# A nanobody against NifX, edit by edit

Our target is NifX, a nitrogen fixation protein from the Paenibacillaceae.

Target sequence: MKVAFASKDGKRIDAHFGQCSSFSIFELKEEKYRWLESRTVHADSDTDEHDIRVARRVESIGDCTLLFVSSIGNDAVKQLMKDGIMILKVEPESEVIPQMDGLLNLLRERPPLWLVKAARRAGEWSD

The site combines a strand at target residues 87 to 89, the loop after it, and two helical stretches joined by a loop at Arg110, Pro111 and Pro112. Our binder is a nanobody of 121 residues, numbered sequentially along the chain rather than by an antibody scheme.

Starting sequence: QVQLVESGGGLVQAGGSLRLSCAASGYTSSIFEMGWFRQAPGKEREGVAAMNAGSGSTLYADSVKGRFTISRDKGKNTVYLQMDSLKPEDTATYYCAALVLRPSSGITTQWGQGTQVTVSS

A model of the two together, with the target as the first chain:
Amino acid sequence: MKVAFASKDGKRIDAHFGQCSSFSIFELKEEKYRWLESRTVHADSDTDEHDIRVARRVESIGDCTLLFVSSIGNDAVKQLMKDGIMILKVEPESEVIPQMDGLLNLLRERPPLWLVKAARRAGEWSD
Amino acid sequence: QVQLVESGGGLVQAGGSLRLSCAASGYTSSIFEMGWFRQAPGKEREGVAAMNAGSGSTLYADSVKGRFTISRDKGKNTVYLQMDSLKPEDTATYYCAALVLRPSSGITTQWGQGTQVTVSS
Repeated sequence: MKVAFASKDGKRIDAHFGQCSSFSIFELKEEKYRWLESRTVHADSDTDEHDIRVARRVESIGDCTLLFVSSIGNDAVKQLMKDGIMILKVEPESEVIPQMDGLLNLLRERPPLWLVKAARRAGEWSD
Repeated sequence: QVQLVESGGGLVQAGGSLRLSCAASGYTSSIFEMGWFRQAPGKEREGVAAMNAGSGSTLYADSVKGRFTISRDKGKNTVYLQMDSLKPEDTATYYCAALVLRPSSGITTQWGQGTQVTVSS
């Protein structure tokens, strides 16, 4: 499964979803994780409305199943939930790598229902 | 630290009902989700029901959908599991769990001590 972080530097979770300029993307598979890419969001125009800015970011992580973010608006939450993306809202400046370590530990031991569901949507979980 | 105290387990006949309670105390502002797991003898612990601490959104294992209901009190520090139409297959130790998000240690699970539910045929 792919995990997205709203992060400018790929180290700390520091951006509002609707204003995020890039996402750090990890793959979580077979009890391991690896960094995939820094996914740059196409630049906003000064005339872009809120809903266009949100849609651009939702589309940019459309292949992900989990999103870690420090701040997110209700419109974005609704859109991501429709796409089956689980949102984990963290305190600003939370560290990226500890979150991936935590997810890996959950998968190895006693995964919660939302993590099992996320893995099934990615085609990485048998009943 | 977060502490969890379960109550409400017991012995019940098939088709009966039982209500579990879990009270959270301590550093509860860090709780992202509360829920219930169960472990039958010789099986791995599995998720049963969960509730997001902020939104109150719920998830259920397929084996309990329509029979079990997770809810919370006004203070949001106590969750309940209403278990209806109980089957012998529901016999297990039921554990309350809190998923805690922390900036530098990531996501972790805090566990209650467990409460036994036994469903006789």

Every structure and outcome here is a computer prediction, and nothing is measured. Each candidate is made from the best design so far, which we call the parent sequence. Edits are always in the binder.

## CDR3 and the neighbouring loops

We begin with Ala50 to Tyr and Pro103 to Leu. Ala50, in CDR2, grazes the target's Leu113. Pro103, in CDR3, rests against the target's Glu91 and Ser94 and shares a backbone hydrogen bond with its Glu95. Carrying these edits, the predicted complex appears far less stable than with the parent sequence. The model finds no reliable placement for the binder. Proline may hold the loop in shape for that bond, but we cannot separate the two edits.

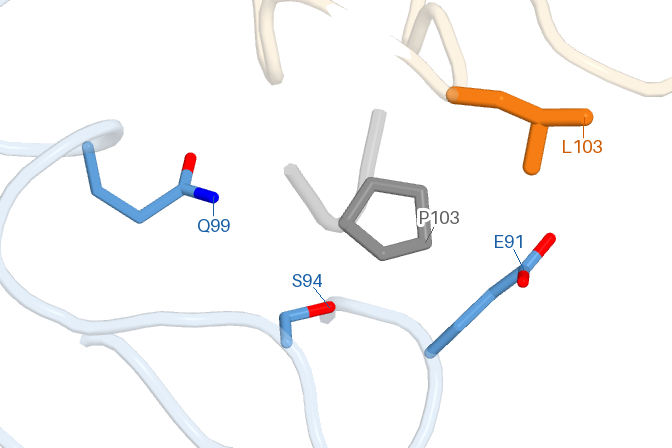
Pro103 to Leu, laid onto the parent sequence's pose near target Glu91, Ser94 and Gln99, with the old side chain gray, the new one orange and the target's residues blue. Dashes in these pictures mark polar contacts in a single prediction; a bond that most other predictions lack is treated as absent in the text.

Next is Thr108 to Gly, at a CDR3 position with no consistent target contact. This variant should bind more tightly than the parent sequence, by prediction, and it becomes the new parent. The glycine only skims the target's Leu106, but the binder's Leu99 now leans on that leucine, and the backbone of its Ile107 hydrogen bonds to the target's Gln99. Removing the branched side chain probably lets the loop settle closer.

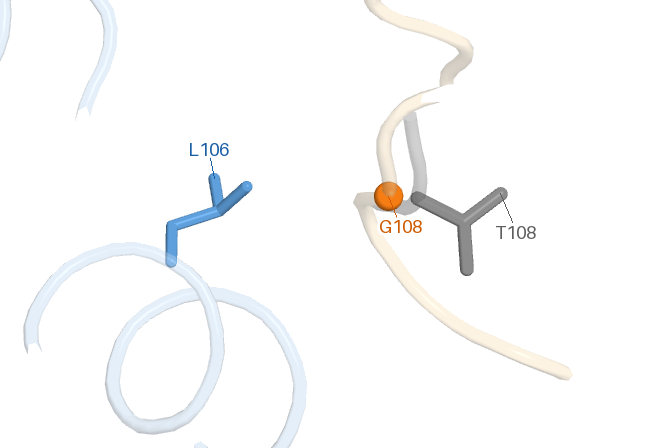
Thr108 to Gly, with the target's Leu106.

Now take Phe32 to Trp with Gly106 to Asn. Phe32, in CDR1, lies against a hydrophobic patch formed by the target's Met86, Leu88 and Trp114, while Gly106, in CDR3, brushes its Pro98 and Gln99. This candidate is one to drop, with far worse predicted binding. No dependable structure of the complex emerges. Both edits add bulk, so crowding at either position could be responsible.

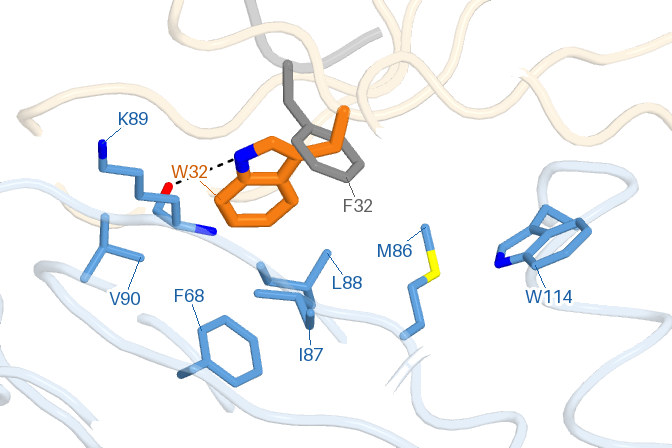
Phe32 to Trp, with target residues including Met86, Ile87, Leu88 and Trp114.

## The surface around the target's Trp114

We pair Phe32 to Tyr with Leu59 to Phe. Phe32 sits on that same patch, and Leu59, in CDR2, covers the target's Leu113 and Trp114. In terms of predicted binding, this is a step backward from the parent sequence. Tyr32 keeps the contacts with Leu88 and Trp114 and hydrogen bonds to the backbone of the target's Ile87. Phe59 keeps the leucine's partners and also reaches Met86. These contacts look reasonable, and they do not explain the loss.

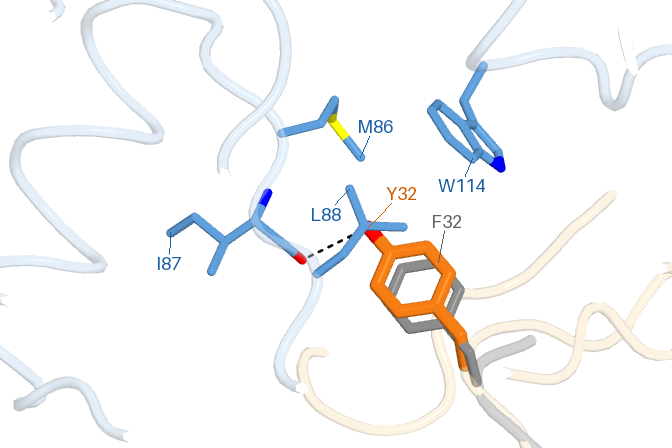
Phe32 to Tyr, with the target's Met86, Ile87, Leu88 and Trp114.

Then come Ala50 to Phe and Ser104 to Lys. The alanine is just within reach of the target's Leu113, and the serine, in CDR3, hydrogen bonds to its Glu95. With both edits, the modelled complex appears about as stable as before, so the parent sequence stays. Phe50 makes fuller contact with Leu113, while Lys104 only brushes the target's Glu95 and Pro98, forming no salt bridge. The effects may cancel, or both may be small. Since a ring can fit at position 50, the earlier loss with Tyr50 and Leu103 may owe more to the proline's removal.

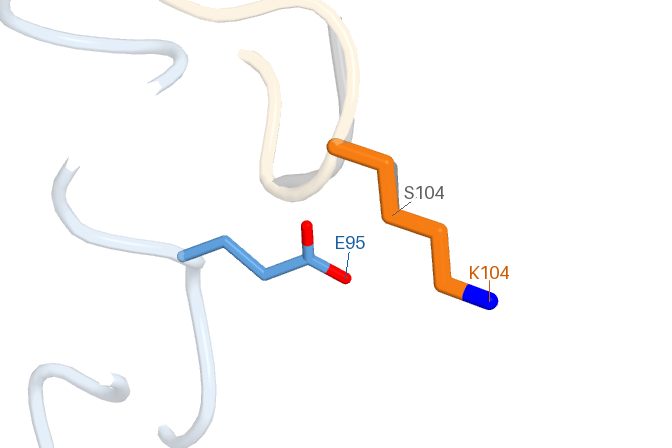
Ser104 to Lys, with the target's Glu95.

## CDR3 along the target's helix, and an edit in CDR2

Consider Gly106 to Leu alone, where the glycine passes lightly over the target's Pro98 and Gln99. We expect this variant to bind far less tightly than the parent sequence. The leucine does press against both residues, but the whole binder shifts. New contacts appear, including ones to the target's Met81 and Lys117. Meanwhile the binder's Phe32 and Glu33 lose their hold on the target's Trp114, and its Arg102 loses a backbone hydrogen bond to Gln99. The side chain seems to make room for itself by displacing the rest of the interface.

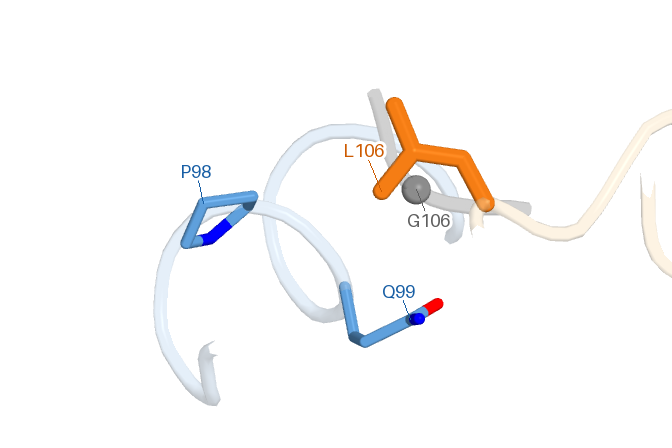
Gly106 to Leu, with the target's Pro98 and Gln99.

Our next candidate combines Ser104 to Arg with Gly108 to Lys. The serine bonds to the target's Glu95, and the glycine skims its Leu106. We drop this one, as its predicted binding is far worse. The model cannot dock it convincingly. A long charged side chain at 108 could undo the close approach that glycine seems to allow, though the arginine may also contribute.

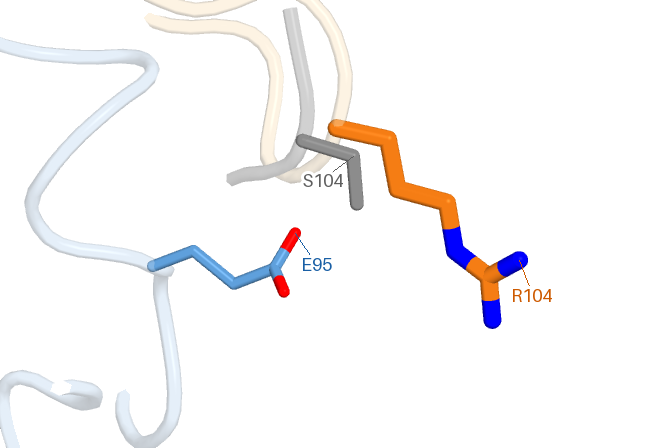
Ser104 to Arg, with the target's Glu95.

Over in CDR2 we try Gly54 to Asp, at a position with no lasting target contact. For predicted binding, this is neither a gain nor a loss, and the parent sequence keeps its glycine. The aspartate finds no steady partner either, so its charge presumably stays in solvent.

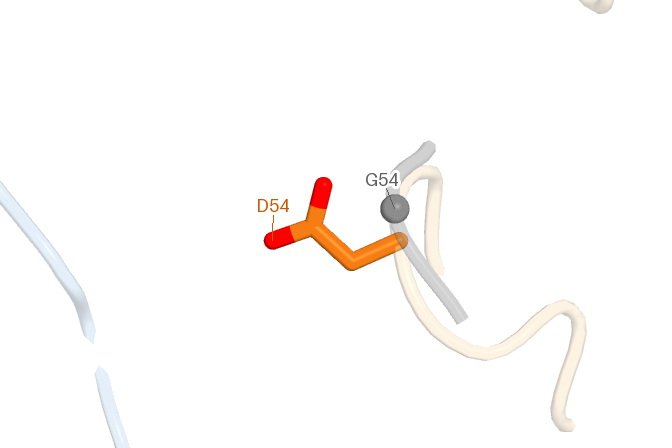
Gly54 to Asp, with no target residue close enough to be drawn.

Back in CDR3, we make Gly106 to His, again beside the target's Pro98 and Gln99. Carrying histidine, the computed complex appears far less stable than with the parent sequence. No trustworthy binding geometry comes out. Leucine and histidine each do harm alone, and the Asn106 candidate also fares badly. The likely explanation is that this spot has no room for such side chains, or that the loop needs a backbone shape that glycine adopts easily.

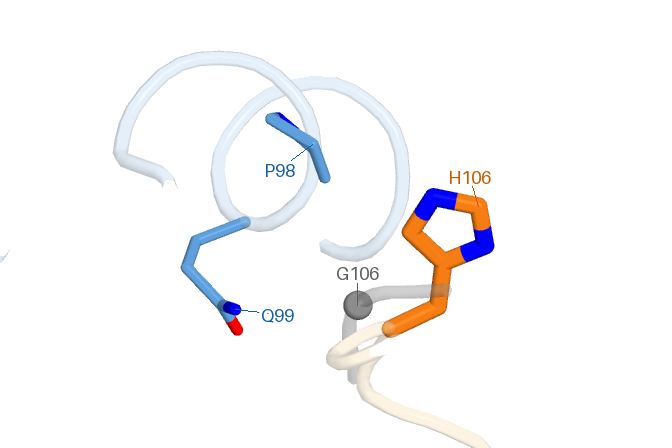
Gly106 to His, with the target's Pro98 and Gln99.

## The hydrophobic face and the ends of CDR3

Now Phe32 to Asn removes the ring that lies on the target's Met86, Leu88 and Trp114. The prediction is that this variant should bind about as well as the parent sequence, which we keep. Asn32 makes only glancing contact with the target's Met86, Ile87 and Leu88, while the binder's Ile107 picks up Leu88. That may compensate, or the ring may contribute less than its contacts suggest.

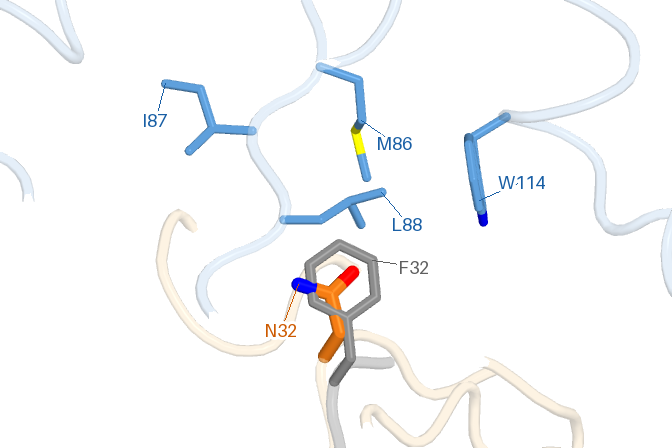
Phe32 to Asn, with the target's Met86, Ile87, Leu88 and Trp114.

Within CDR3, we combine Leu99 to Pro and Ser105 to Tyr. The leucine rests on the target's Leu106 and Trp114, and the serine just reaches its Pro98. This candidate is dropped, with much weaker predicted binding. The binder's position is too uncertain for us to read contacts. Proline might distort the base of the loop, or tyrosine might crowd the helix.

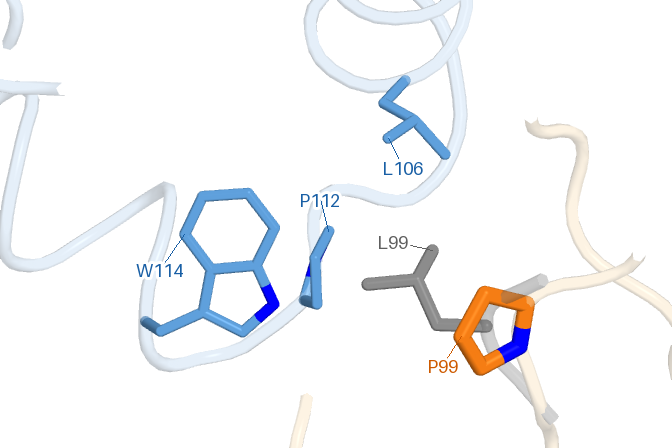
Leu99 to Pro, laid onto the parent sequence's pose, with the target's Leu106, Pro112 and Trp114.

Near the other end of CDR3 is Thr109 to Tyr, where the threonine makes faint contact with the target's Leu106. In terms of predicted binding, the edit leaves us level with the parent sequence, and we do not carry it forward. The ring spreads over the target's Leu106, Arg110 and Pro112, but the binder's Ile107 comes away from Trp114. We seem to trade one contact surface for another.

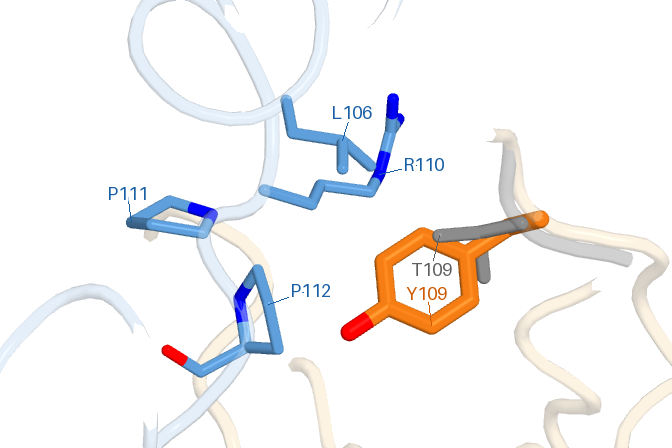
Thr109 to Tyr, with the target's Leu106, Arg110, Pro111 and Pro112.

We turn to Leu99 to Asp with Ser105 to Gly. Again, the leucine meets the target's Leu106 and Trp114, and the serine grazes its Pro98. With this pair, the predicted complex appears far less stable than with the parent sequence. The model settles on no credible arrangement. Burying a charge against hydrophobic residues is usually costly, although a glycine at 105 could also loosen the loop.

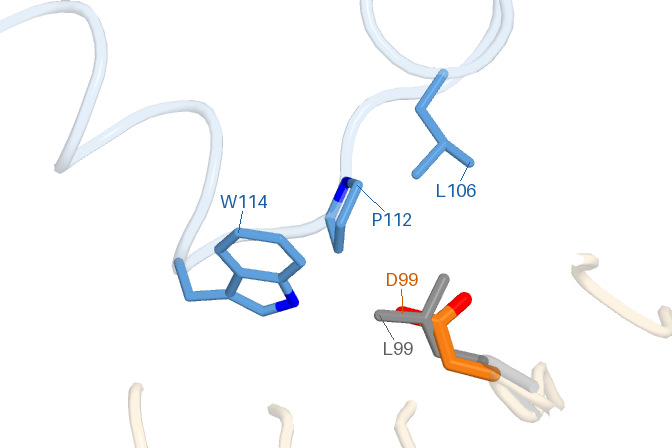
Leu99 to Asp, laid onto the parent sequence's pose, with the target's Leu106, Pro112 and Trp114.

## CDR3 between the target's Trp114 and Glu95

Next, Leu99 to Thr comes with Ser104 to Asn. We are replacing the leucine against the target's Leu106 and Trp114, and the serine bonded to its Glu95. This variant is expected to bind far more tightly than the parent sequence, and it becomes the new parent.

Thr99 both lies against Trp114 and hydrogen bonds to it, while the binder's Glu33 gives up its own bond to that tryptophan. Asn104 lightly touches the target's Arg12, Glu95 and Pro98. Elsewhere, the binder's Ala50 closes on the target's Leu113, its Leu59 reaches Lys117, and its Pro103 adds a backbone hydrogen bond to Gln99. Threonine may suit the tryptophan because it offers a hydroxyl and a methyl group without aspartate's charge or proline's constraint. Neither edit is tested alone, however, so the gain belongs to the pair.

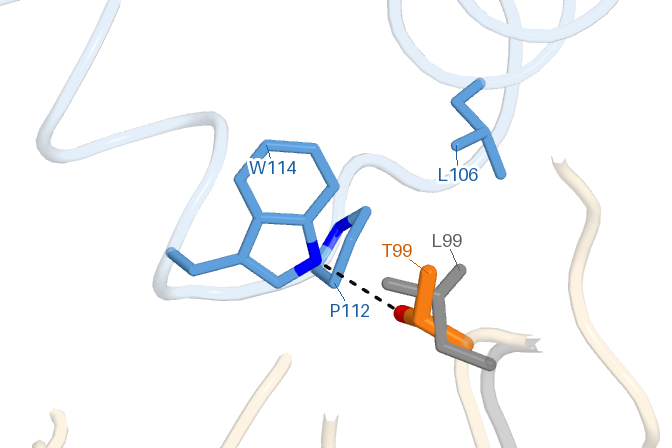
Leu99 to Thr, with the target's Leu106, Pro112 and Trp114.

From there we try Asn104 to Tyr, replacing those light contacts with the target's Arg12, Glu95 and Pro98. The prediction is no gain and no loss, so asparagine stays. The tyrosine lies against Glu95, and the binder's Pro103 loses its backbone bond to the target's Gln99. These changes may offset each other, and they suggest that asparagine itself is not essential.

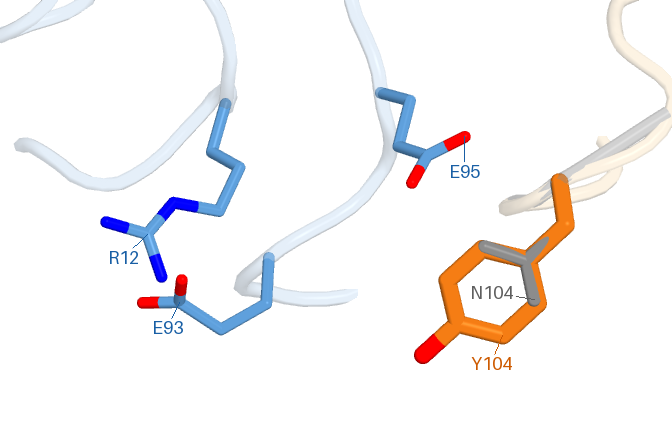
Asn104 to Tyr, with the target's Arg12, Glu93 and Glu95.

## What the site asks of a binder

The best design overall carries Thr108 to Gly, Leu99 to Thr and Ser104 to Asn. Its predicted binding is far better than that of the starting design, and its interface is modelled with confidence.

Final sequence: QVQLVESGGGLVQAGGSLRLSCAASGYTSSIFEMGWFRQAPGKEREGVAAMNAGSGSTLYADSVKGRFTISRDKGKNTVYLQMDSLKPEDTATYYCAATVLRPNSGIGTQWGQGTQVTVSS

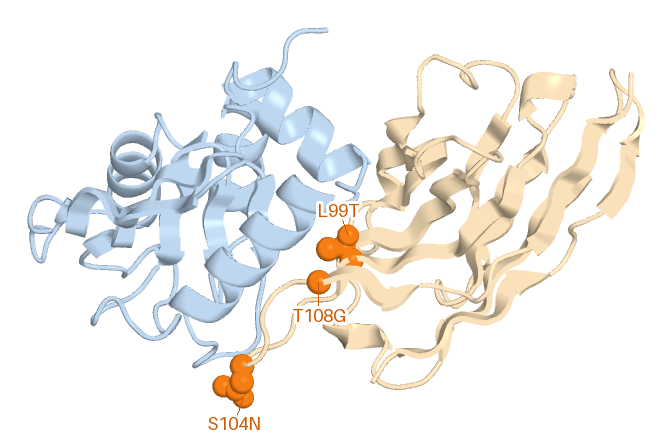
The whole final complex, with the target pale blue, the binder pale orange and the side chains that differ from the start as orange spheres.

The predictions favor a binder that surrounds the target's Trp114, here using Phe32, Glu33, Leu59, Thr99 and Ile107. At binder position 99, they favor small, neutral threonine, tested together with Asn104. The binder's hydrophobic Leu101 covers the target's Leu88 and Val90, and its Ile107 lies along the helix at Gly102, Leu103 and Leu106. On the flanks, the binder's Tyr27 hydrogen bonds to the target's Glu91, and its framework residues Phe37, Arg45 and Trp111 meet the loop around Arg110. Of these supporting residues, none is tested by an edit.

They also favor a CDR3 that lies close to the target, with glycine at binder positions 106 and 108. The backbones of the binder's Arg102, Pro103 and Ile107 all hydrogen bond to the target's Gln99, and Pro103 also bonds to Glu95. Binder positions 32, 50, 54, 104 and 109 each accept at least one quite different side chain.

The clearest thing to avoid is a bulky side chain at binder position 106. On weaker evidence from paired edits, the predictions also discourage replacing Pro103, putting proline or aspartate at 99, putting lysine at 108, and enlarging positions 32 and 59 together. Throughout, extra contact at one residue is no assurance of better predicted binding, so check what each edit does to the rest of the interface.